Interviewer: A phenylalanine on a strand of the target lies at the heart of this site, with acidic residues nearby and helices around it. The target is a RelE/ParE family toxin of a type II toxin-antitoxin system from the Rhizobium/Agrobacterium group.

Its sequence: MTSDDAIDIKEVLFLSPRVEEDYLAQPAEVIEAFDARITAVQNLRRLPARHHQALSGNAKGIEELRVFHDSNTYRTYYLAAYDEVVILIDAGMKKSKQGGEIPAEQVVRLLERKRQADQFYTRNRVLLRERYDARQRRRQSE

The starting minibinder, 87 residues long: MSPLSEVVRELAEILEDILRSIVEFARETGDPDFADDVLYEIHRELKKLARRSAFGRELYHEFRKLYRRFSRFLASYFYYNRRRRRR

Backbone model:
């Protein structure tokens, strides 16, 4: 059987109900595309540059997914440095017209949410690891 | 649209309603671990069906998308609710 039948390596979480709501407010076709990209990320697969970018500078460690739909660019930001989990921290349509630069206000928000995610990970590390190990056992029984 | 694809689509919609009900039940009872186990068992059974037929494979592929989506919602809800319960 191909890897398509495998249970995913990492679990995926939304940082907060607000992030979940923002993600779900995107068009259905956009959500489906992001779901597929997130599936690749959670299974440690590489994405092409048109779909993914690692942020740099002050935002280092934050990853960006892109979906182009109906002449709009949608972006979802996540953290994947954790061994056990991928945490989604922001989602939505691009507000700036073009260019590669993220508005300063959004960078501030992403950094604050990264700090919150790091705190969440530290507080829940044992539980996240237990769930990860259980998931690996399920994968191996397949 | 082929008749097989239409039947699979109809069944996937029914499965989505079932999964949504399971997640809503987990929210009400505060037991997302049990709901996660139920979702996993449904996944396992549909995977077996996928081995038996082209119909089963099509249904499993549609269901796997739903399973991932609802598993993410369930996991996220678990951690949101756990913070409140610890207080």
């Amino acid at each position: 059987m191909t890897s398509d039948d495998a249970i995913d390596i990492k679990e995926v979480l939304f940082l907060s109900p607000r992030v979940e709501e923002d993600y779900l407010a995107q068009p259905a076709e956009v959500i489906e595309a992001f779901d597929a990209r997130i599936t690749a990320v959670q299974n440690l697969r590489r994405l092409p540059a048109r779909h993914h970018q690692a942020l740099s500078g002050n935002a280092k460690g934050i990853e960006e997914l892109r979906v182009f739909h109906d002449s709009n660019t949608y972006r979802t930001y996540y953290l994947a440095a954790y061994d056990e989990v991928v945490i989604l921290i922001d989602a939505g349509m691009k507000k700036s017209k073009q260019g590669g630069e993220i508005p300063a206000e959004q960078v501030v928000r992403l950094l604050e949410r990264k700090r919150q995610a790091d705190q969440f990970y530290t507080r829940n590390r044992v539980l996240l690891r237990e769930r990860y190990d259980a998931r690996q056992r399920r994968r191996q029984s397949e | 649209m082929s008749p097989l694809s239409e039947v699979v689509r109809e069944l996937a919609e029914i499965l989505e309603d079932i999964l949504r009900s399971i997640v809503e039940f987990a929210r009400e009872t505060g037991d997302p671990d049990f709901a996660d186990d139920v979702l996993y068992e449904i996944h396992r059974e549909l995977k077996k069906l996928a081995r038996r037929s082209a119909f089963g494979r099509e249904l499993y592929h549609e269901f796997r998308k739903l399973y991932r989506r609802f598993s993410r919602f369930l996991a996220s809800y678990f951690y949101y609710n756990r913070r409140r319960r610890r207080r």

How do they meet?

Designer: Mostly through the binder's third helix, whose arginines face target aspartates and whose aromatic rings lie against Phe14 and other nonpolar target residues. All structures and binding effects here are computed, not measured. Each candidate is compared with the template, the best design so far.

Interviewer: Take R44K+R68Y+S76F. In the binder, Arg44 on the second helix grazes target Glu142. On the third, Arg68 pairs with target Asp8 and touches Thr39, while Ser76 hydrogen-bonds to the target's Phe14 backbone.

Designer: The candidate ranks far worse, and no reliable bound arrangement emerges. Tyrosine lacks the charge for Asp8, and phenylalanine replaces a small hydrogen bonder with bulk. Either might matter, but the substitutions cannot be judged separately.

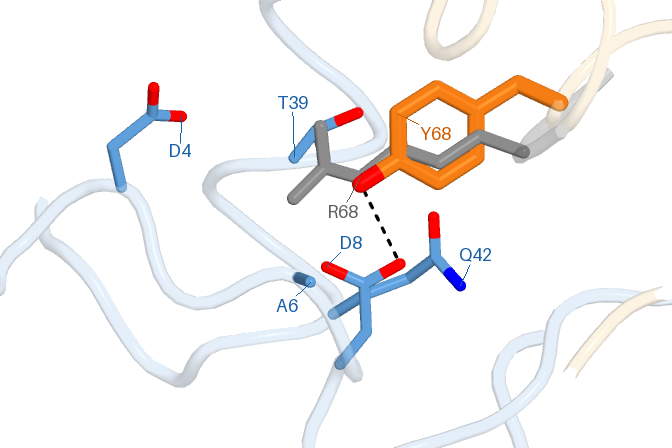
R68Y near target Asp8 and Thr39, with the old side chain gray, the new one orange and target residues blue. These views use one predicted model apiece and draw its polar contacts as dashes; the text counts only contacts that most of the models share.

Interviewer: What about Y79F? On the binder's third helix, Tyr79 nestles among target Leu13, Phe120, Asn124, Leu127 and Leu128, and hydrogen-bonds to Arg131.

Designer: Predicted affinity decreases. Phenylalanine keeps those neighbours but loses the hydrogen bond, and binder Arg64 loses its salt bridge to target Asp5. The pocket seems to reward a polar tip on the ring.

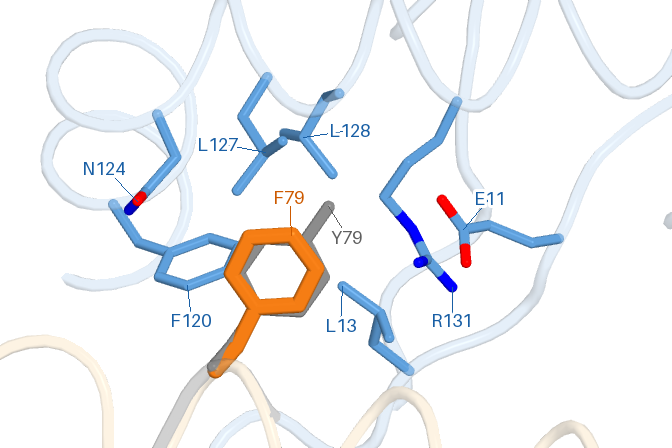
Y79F among target Leu13, Phe120, Leu127 and Arg131.

Interviewer: And K47Y+S76E+Y79N? Binder Lys47, on the second helix, binds target Glu142 and the Asp5 backbone. Ser76 meets the target strand, and Tyr79 occupies that pocket.

Designer: This one is far less likely to bind, by the model, which cannot place it with confidence. Losing a salt bridge, putting an acid against the strand and emptying the pocket are all plausible causes.

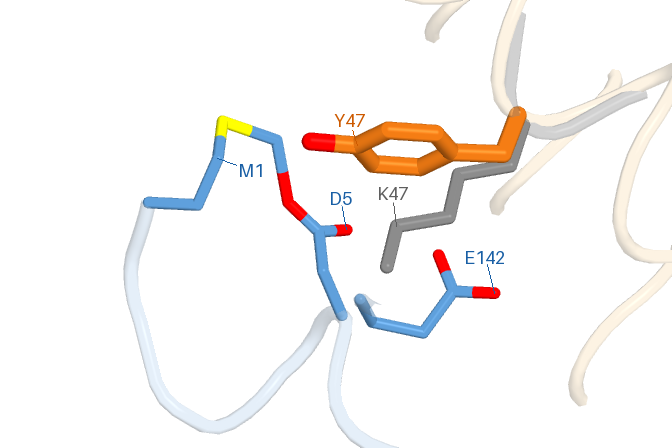
K47Y near target Asp5 and Glu142, with the variant laid onto the earlier design's pose.

Interviewer: Next is Y80W. The binder's Tyr80 rests on the target loop at Ser16 and on Pro17, hydrogen-bonding to the Ser16 backbone and Glu20.

Designer: The modelled interface improves, and this becomes the template. Tryptophan spreads across target Phe14, Leu15, Ser16, Pro17 and Glu20, with hydrogen bonding to the Phe14 and Leu15 backbone. Its broader ring probably covers the loop better while still offering a donor. Farther away, binder His43 settles against target Ala6.

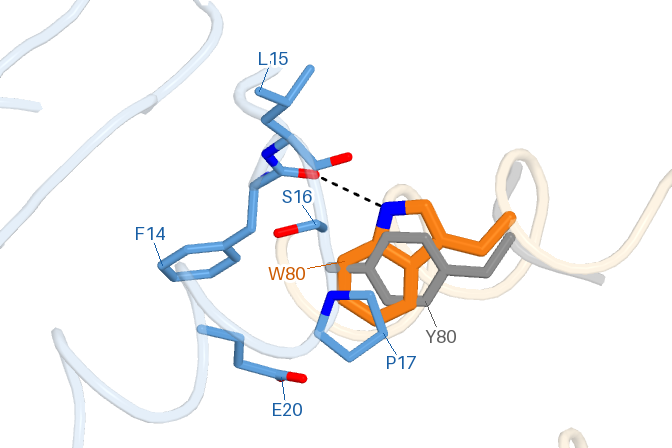
Y80W beside target Phe14, Leu15, Ser16, Pro17 and Glu20.

Interviewer: How does H43F+A75L+R83E fare? Besides His43 on the second helix, it changes binder Ala75, which brushes target Glu11, Val12, Leu13 and Arg131, and Arg83, which has no lasting partner.

Designer: It is expected to hurt badly. Binder Phe43 only skims the target, Leu75 presses on target Glu11 and Arg131, and Glu83 gains a salt bridge to target Arg123. New contacts do not guarantee a better design, and this candidate cannot show which substitution is responsible.

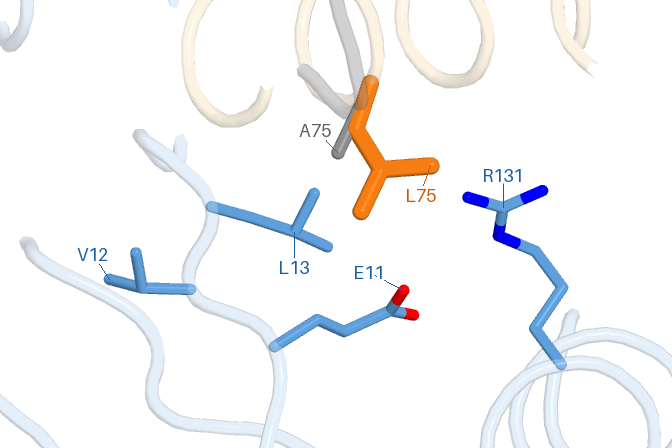
A75L facing target Glu11, Val12, Leu13 and Arg131.

Interviewer: Then consider A75L alone, where the binder's alanine lightly touches the target strand.

Designer: Predicted affinity decreases sharply, so this substitution could account for the previous drop. Leucine contacts target Glu11, while binder Lys47 loses its salt bridge to target Asp5 and Arg64 leaves Asp4. With Tyr79 one helical turn away, there may be too little room, so that the binder shifts.

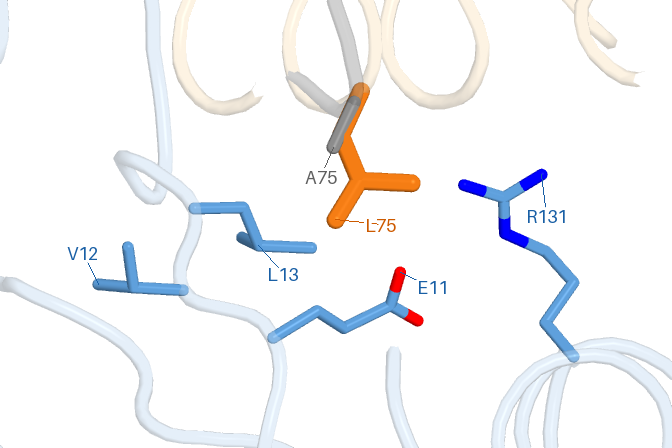
A75L beside target Glu11 and Arg131.

Interviewer: What does Y79L do? In this template, binder Tyr79 fills its pocket and hydrogen-bonds to target Glu11 and Arg131.

Designer: The modelled interface deteriorates severely. Leucine still reaches target Leu13, Phe120 and Leu127, but gives up Asn124, Leu128 and the hydrogen bonds. With its neighbours unchanged, a shorter, purely nonpolar side chain apparently leaves the pocket underfilled.

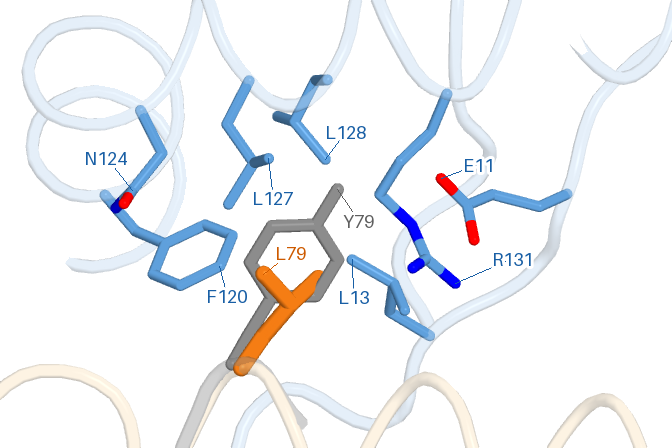
Y79L among target Leu13, Phe120, Leu127 and Leu128.

Interviewer: Now R72K. Midway along the binder's third helix, Arg72 lies on target Val12 and Ile38, pairs with Asp35 and hydrogen-bonds to Thr39 and Gln42.

Designer: The candidate ranks worse. Lysine retains the nonpolar contacts but none of those polar ones. Charge alone seems insufficient, probably because arginine's flat, branched head can serve several partners at once.

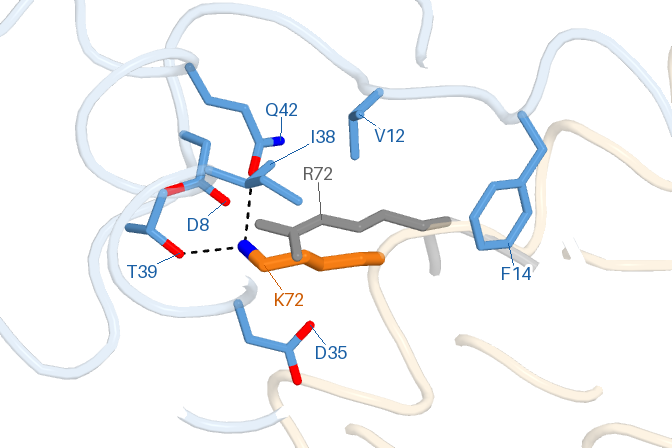
R72K near target Asp35, Ile38, Thr39 and Gln42.

Interviewer: And Y60F? Tyr60, early in the binder's third helix, now only grazes target Asp5 and Ala6.

Designer: Predicted affinity is essentially unchanged, and the template stays. Phenylalanine leans on target Asp5, and nearby contacts are reshuffled. The hydroxyl appears to contribute little here.

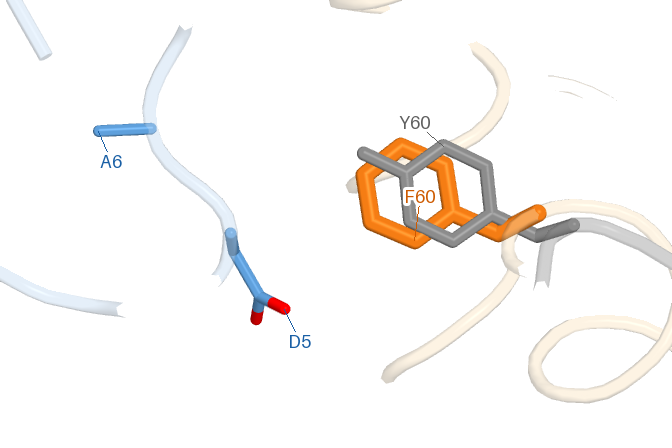
Y60F next to target Asp5 and Ala6.

Interviewer: What about R69K, where the binder's arginine forms a salt bridge with Asp35 on a target helix?

Designer: It is much less likely to bind, by the model. Lysine finds no stable partner. Its shorter reach may explain the missing bridge, though the contacts do not fully explain so large a drop.

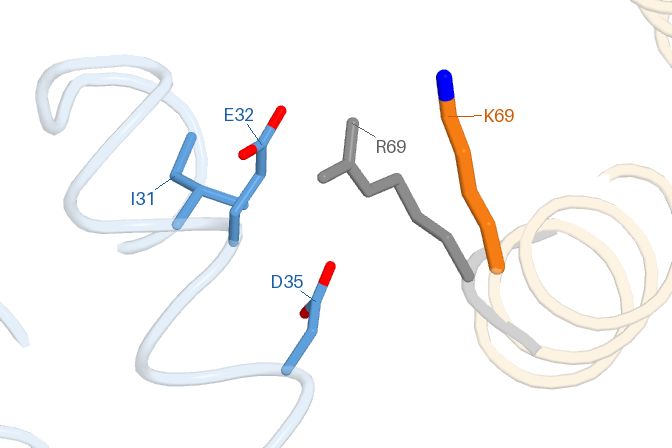
R69K near target Ile31, Glu32 and Asp35.

Interviewer: Take H43F+Y60F+R83E. Binder His43 touches target Ala6, Tyr60 skims Asp5 and Ala6, and Arg83, late in the third helix, holds nothing steadily.

Designer: Together they are expected to help, and the candidate becomes the template. Phe43 rests on target Ile7, and Phe60 on Asp5. Glu83 lies against target Phe120, pairs with Arg123 and hydrogen-bonds to Asn124. An acid should suit that basic neighbour, and phenylalanine should suit isoleucine. Y60F alone is neutral, which points toward the other substitutions, but neither is isolated.

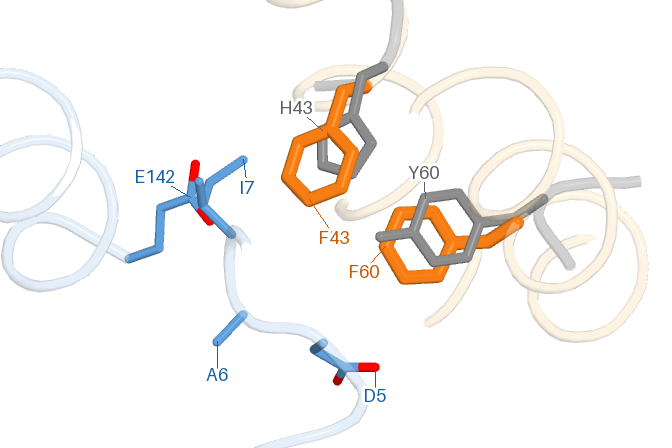
H43F and Y60F near target Asp5, Ala6 and Ile7.

Interviewer: How about P32L+A75L+Y79L? Binder Pro32, on the second helix, has no regular target contact. Ala75 brushes the strand, and Tyr79 fills its pocket.

Designer: It ranks about the same, so the template is kept. Leu32 reaches target Arg131, Leu75 contacts Glu11, Leu13 and Arg131, and Leu79 touches Phe120 and Asn124. A75L and Y79L each hurt alone on the earlier template, so shrinking position 79 may make room for a larger 75. P32L or the changed template could also contribute.

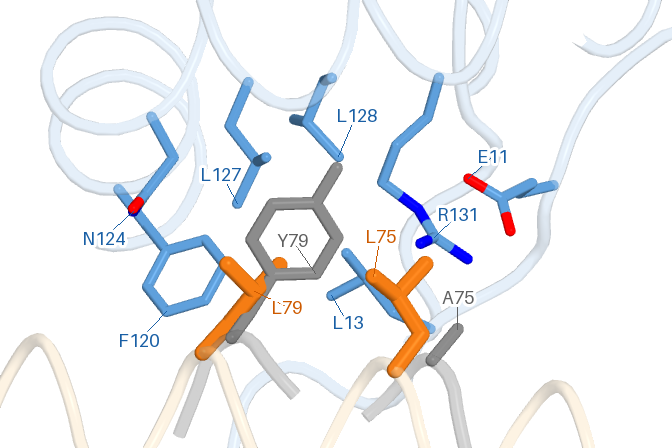
Y79L and A75L among target Glu11, Leu13, Phe120 and Arg131.

Interviewer: Consider F60N+R68K+R72E. Binder Phe60 touches target Asp5, Arg68 binds Asp8, and Arg72 links Asp35, Thr39 and Gln42.

Designer: Predicted affinity decreases steeply, with no dependable model of the complex. Glutamate at 72 would face the like charge of target Asp35, a likely source of trouble, though the other substitutions may add to it.

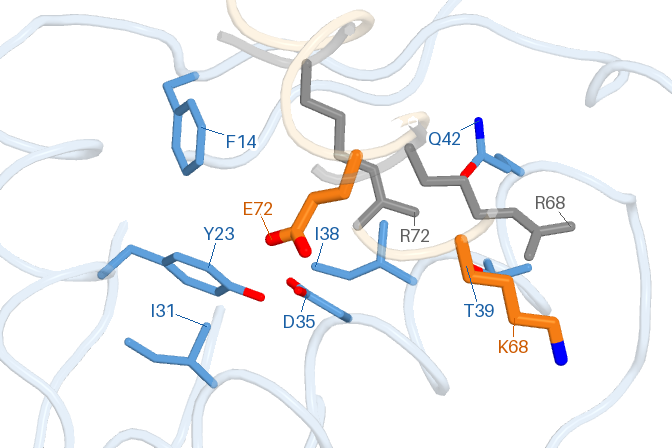
R72E and R68K near target Asp35, Thr39 and Gln42, with the variant laid onto the earlier design's pose.

Interviewer: What of A75L alone on the present template, where binder Ala75 still just brushes target Glu11 through Leu13, and Arg131?

Designer: The modelled interface deteriorates, though less than on the earlier template. Leucine again meets target Glu11, while binder Phe78 loses target Arg131 and Tyr77 loses its hydrogen bond to Glu20. That fits the idea of crowding while Tyr79 remains.

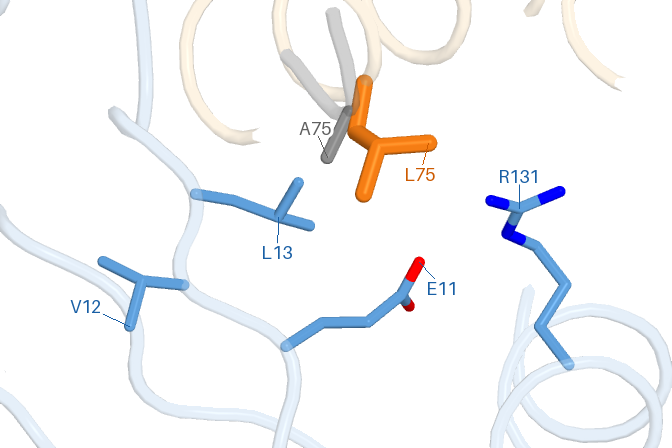
A75L against target Glu11, Val12, Leu13 and Arg131.

Interviewer: And R68L+R72W+E83S? The binder's arginines pair with target Asp8 and Asp35, and its Glu83 with Arg123.

Designer: That combination ranks far worse. Leu68 keeps only target Thr39, and Ser83 makes no lasting contact. Trp72 covers target Val12, Asp35 and Ile38 and hydrogen-bonds to Gln42. Each position loses its salt bridge, and the packing apparently cannot compensate.

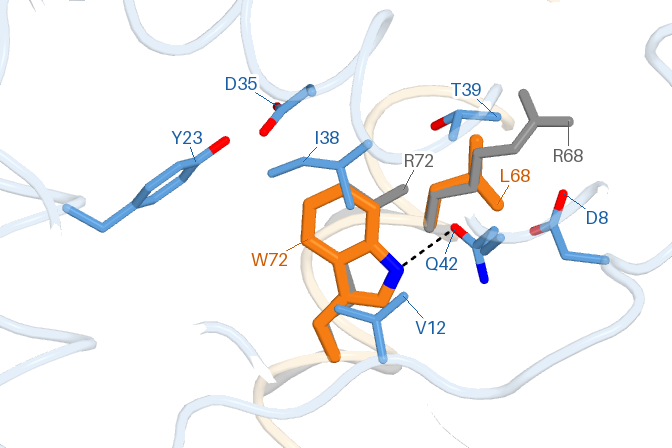
R72W and R68L near target Asp8, Asp35, Thr39 and Gln42.

Interviewer: What happens with I18T? Ile18, on the binder's first helix, has no steady contact with the target.

Designer: It is expected to make little difference and is not carried forward. Threonine also stays clear of the target, which probably explains the tolerance.

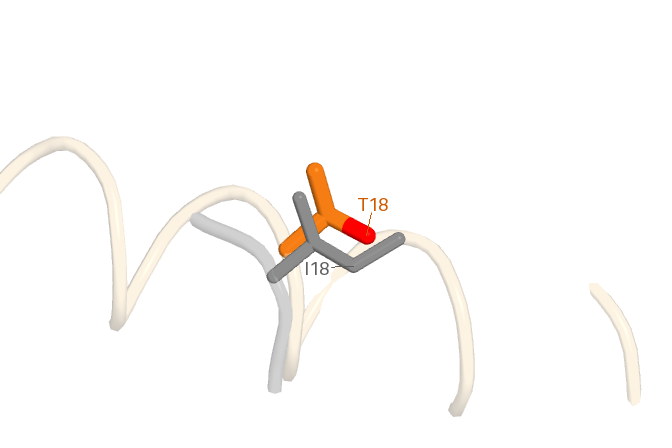
I18T, with no target residue close enough to be drawn.

Interviewer: Take K47L+R72P+E83V. Binder Lys47 holds target Asp5 and Glu142, Arg72 binds around Asp35, and Glu83 meets Phe120, Arg123 and Asn124.

Designer: It is far less likely to bind, by the model, and no convincing docked structure results. Every substitution removes a charged partner, and proline may also distort the main binding helix. Their individual effects remain unknown.

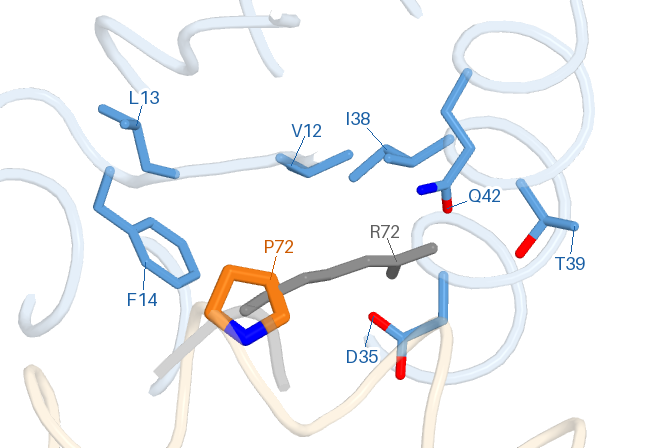
R72P near target Val12, Asp35 and Ile38, with the variant laid onto the earlier design's pose.

Interviewer: Which design comes out best overall?

Designer: The template carrying H43F+Y60F+Y80W+R83E. It ranks far better than the start, and its interface is predicted with confidence.

Its sequence: MSPLSEVVRELAEILEDILRSIVEFARETGDPDFADDVLYEIFRELKKLARRSAFGRELFHEFRKLYRRFSRFLASYFYWNRERRRR

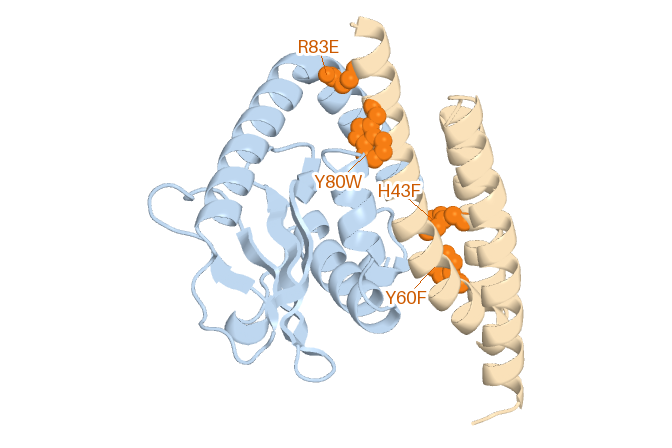
The whole final complex, with the target pale blue, the binder pale orange and the side chains that differ from the start as orange spheres.

Interviewer: So what does this target want from a binder?

Designer: The predictions favor a helix with arginines along one stretch and aromatic rings along the next. Binder positions 69 and 72 want arginine facing target Asp35, and lysine is a poorer substitute at both. Position 79 prefers tyrosine, with its ring among target Leu13, Phe120 and Leu127 and its hydroxyl toward Glu11 and Arg131. Position 80 prefers tryptophan, covering the target from Phe14 to Pro17.

Other preferences rest only on combined substitutions. At binder positions 43 and 83, the predictions favor phenylalanine against target Ile7 and glutamate beside Arg123. They also support keeping Lys47 near target Glu142, Arg68 at Asp8 and a small Ser76 against the Phe14 backbone.

They argue against enlarging binder Ala75 while Tyr79 remains, shrinking Tyr79 on its own, putting an acid or proline at 72, and trading the salt bridges for nonpolar bulk.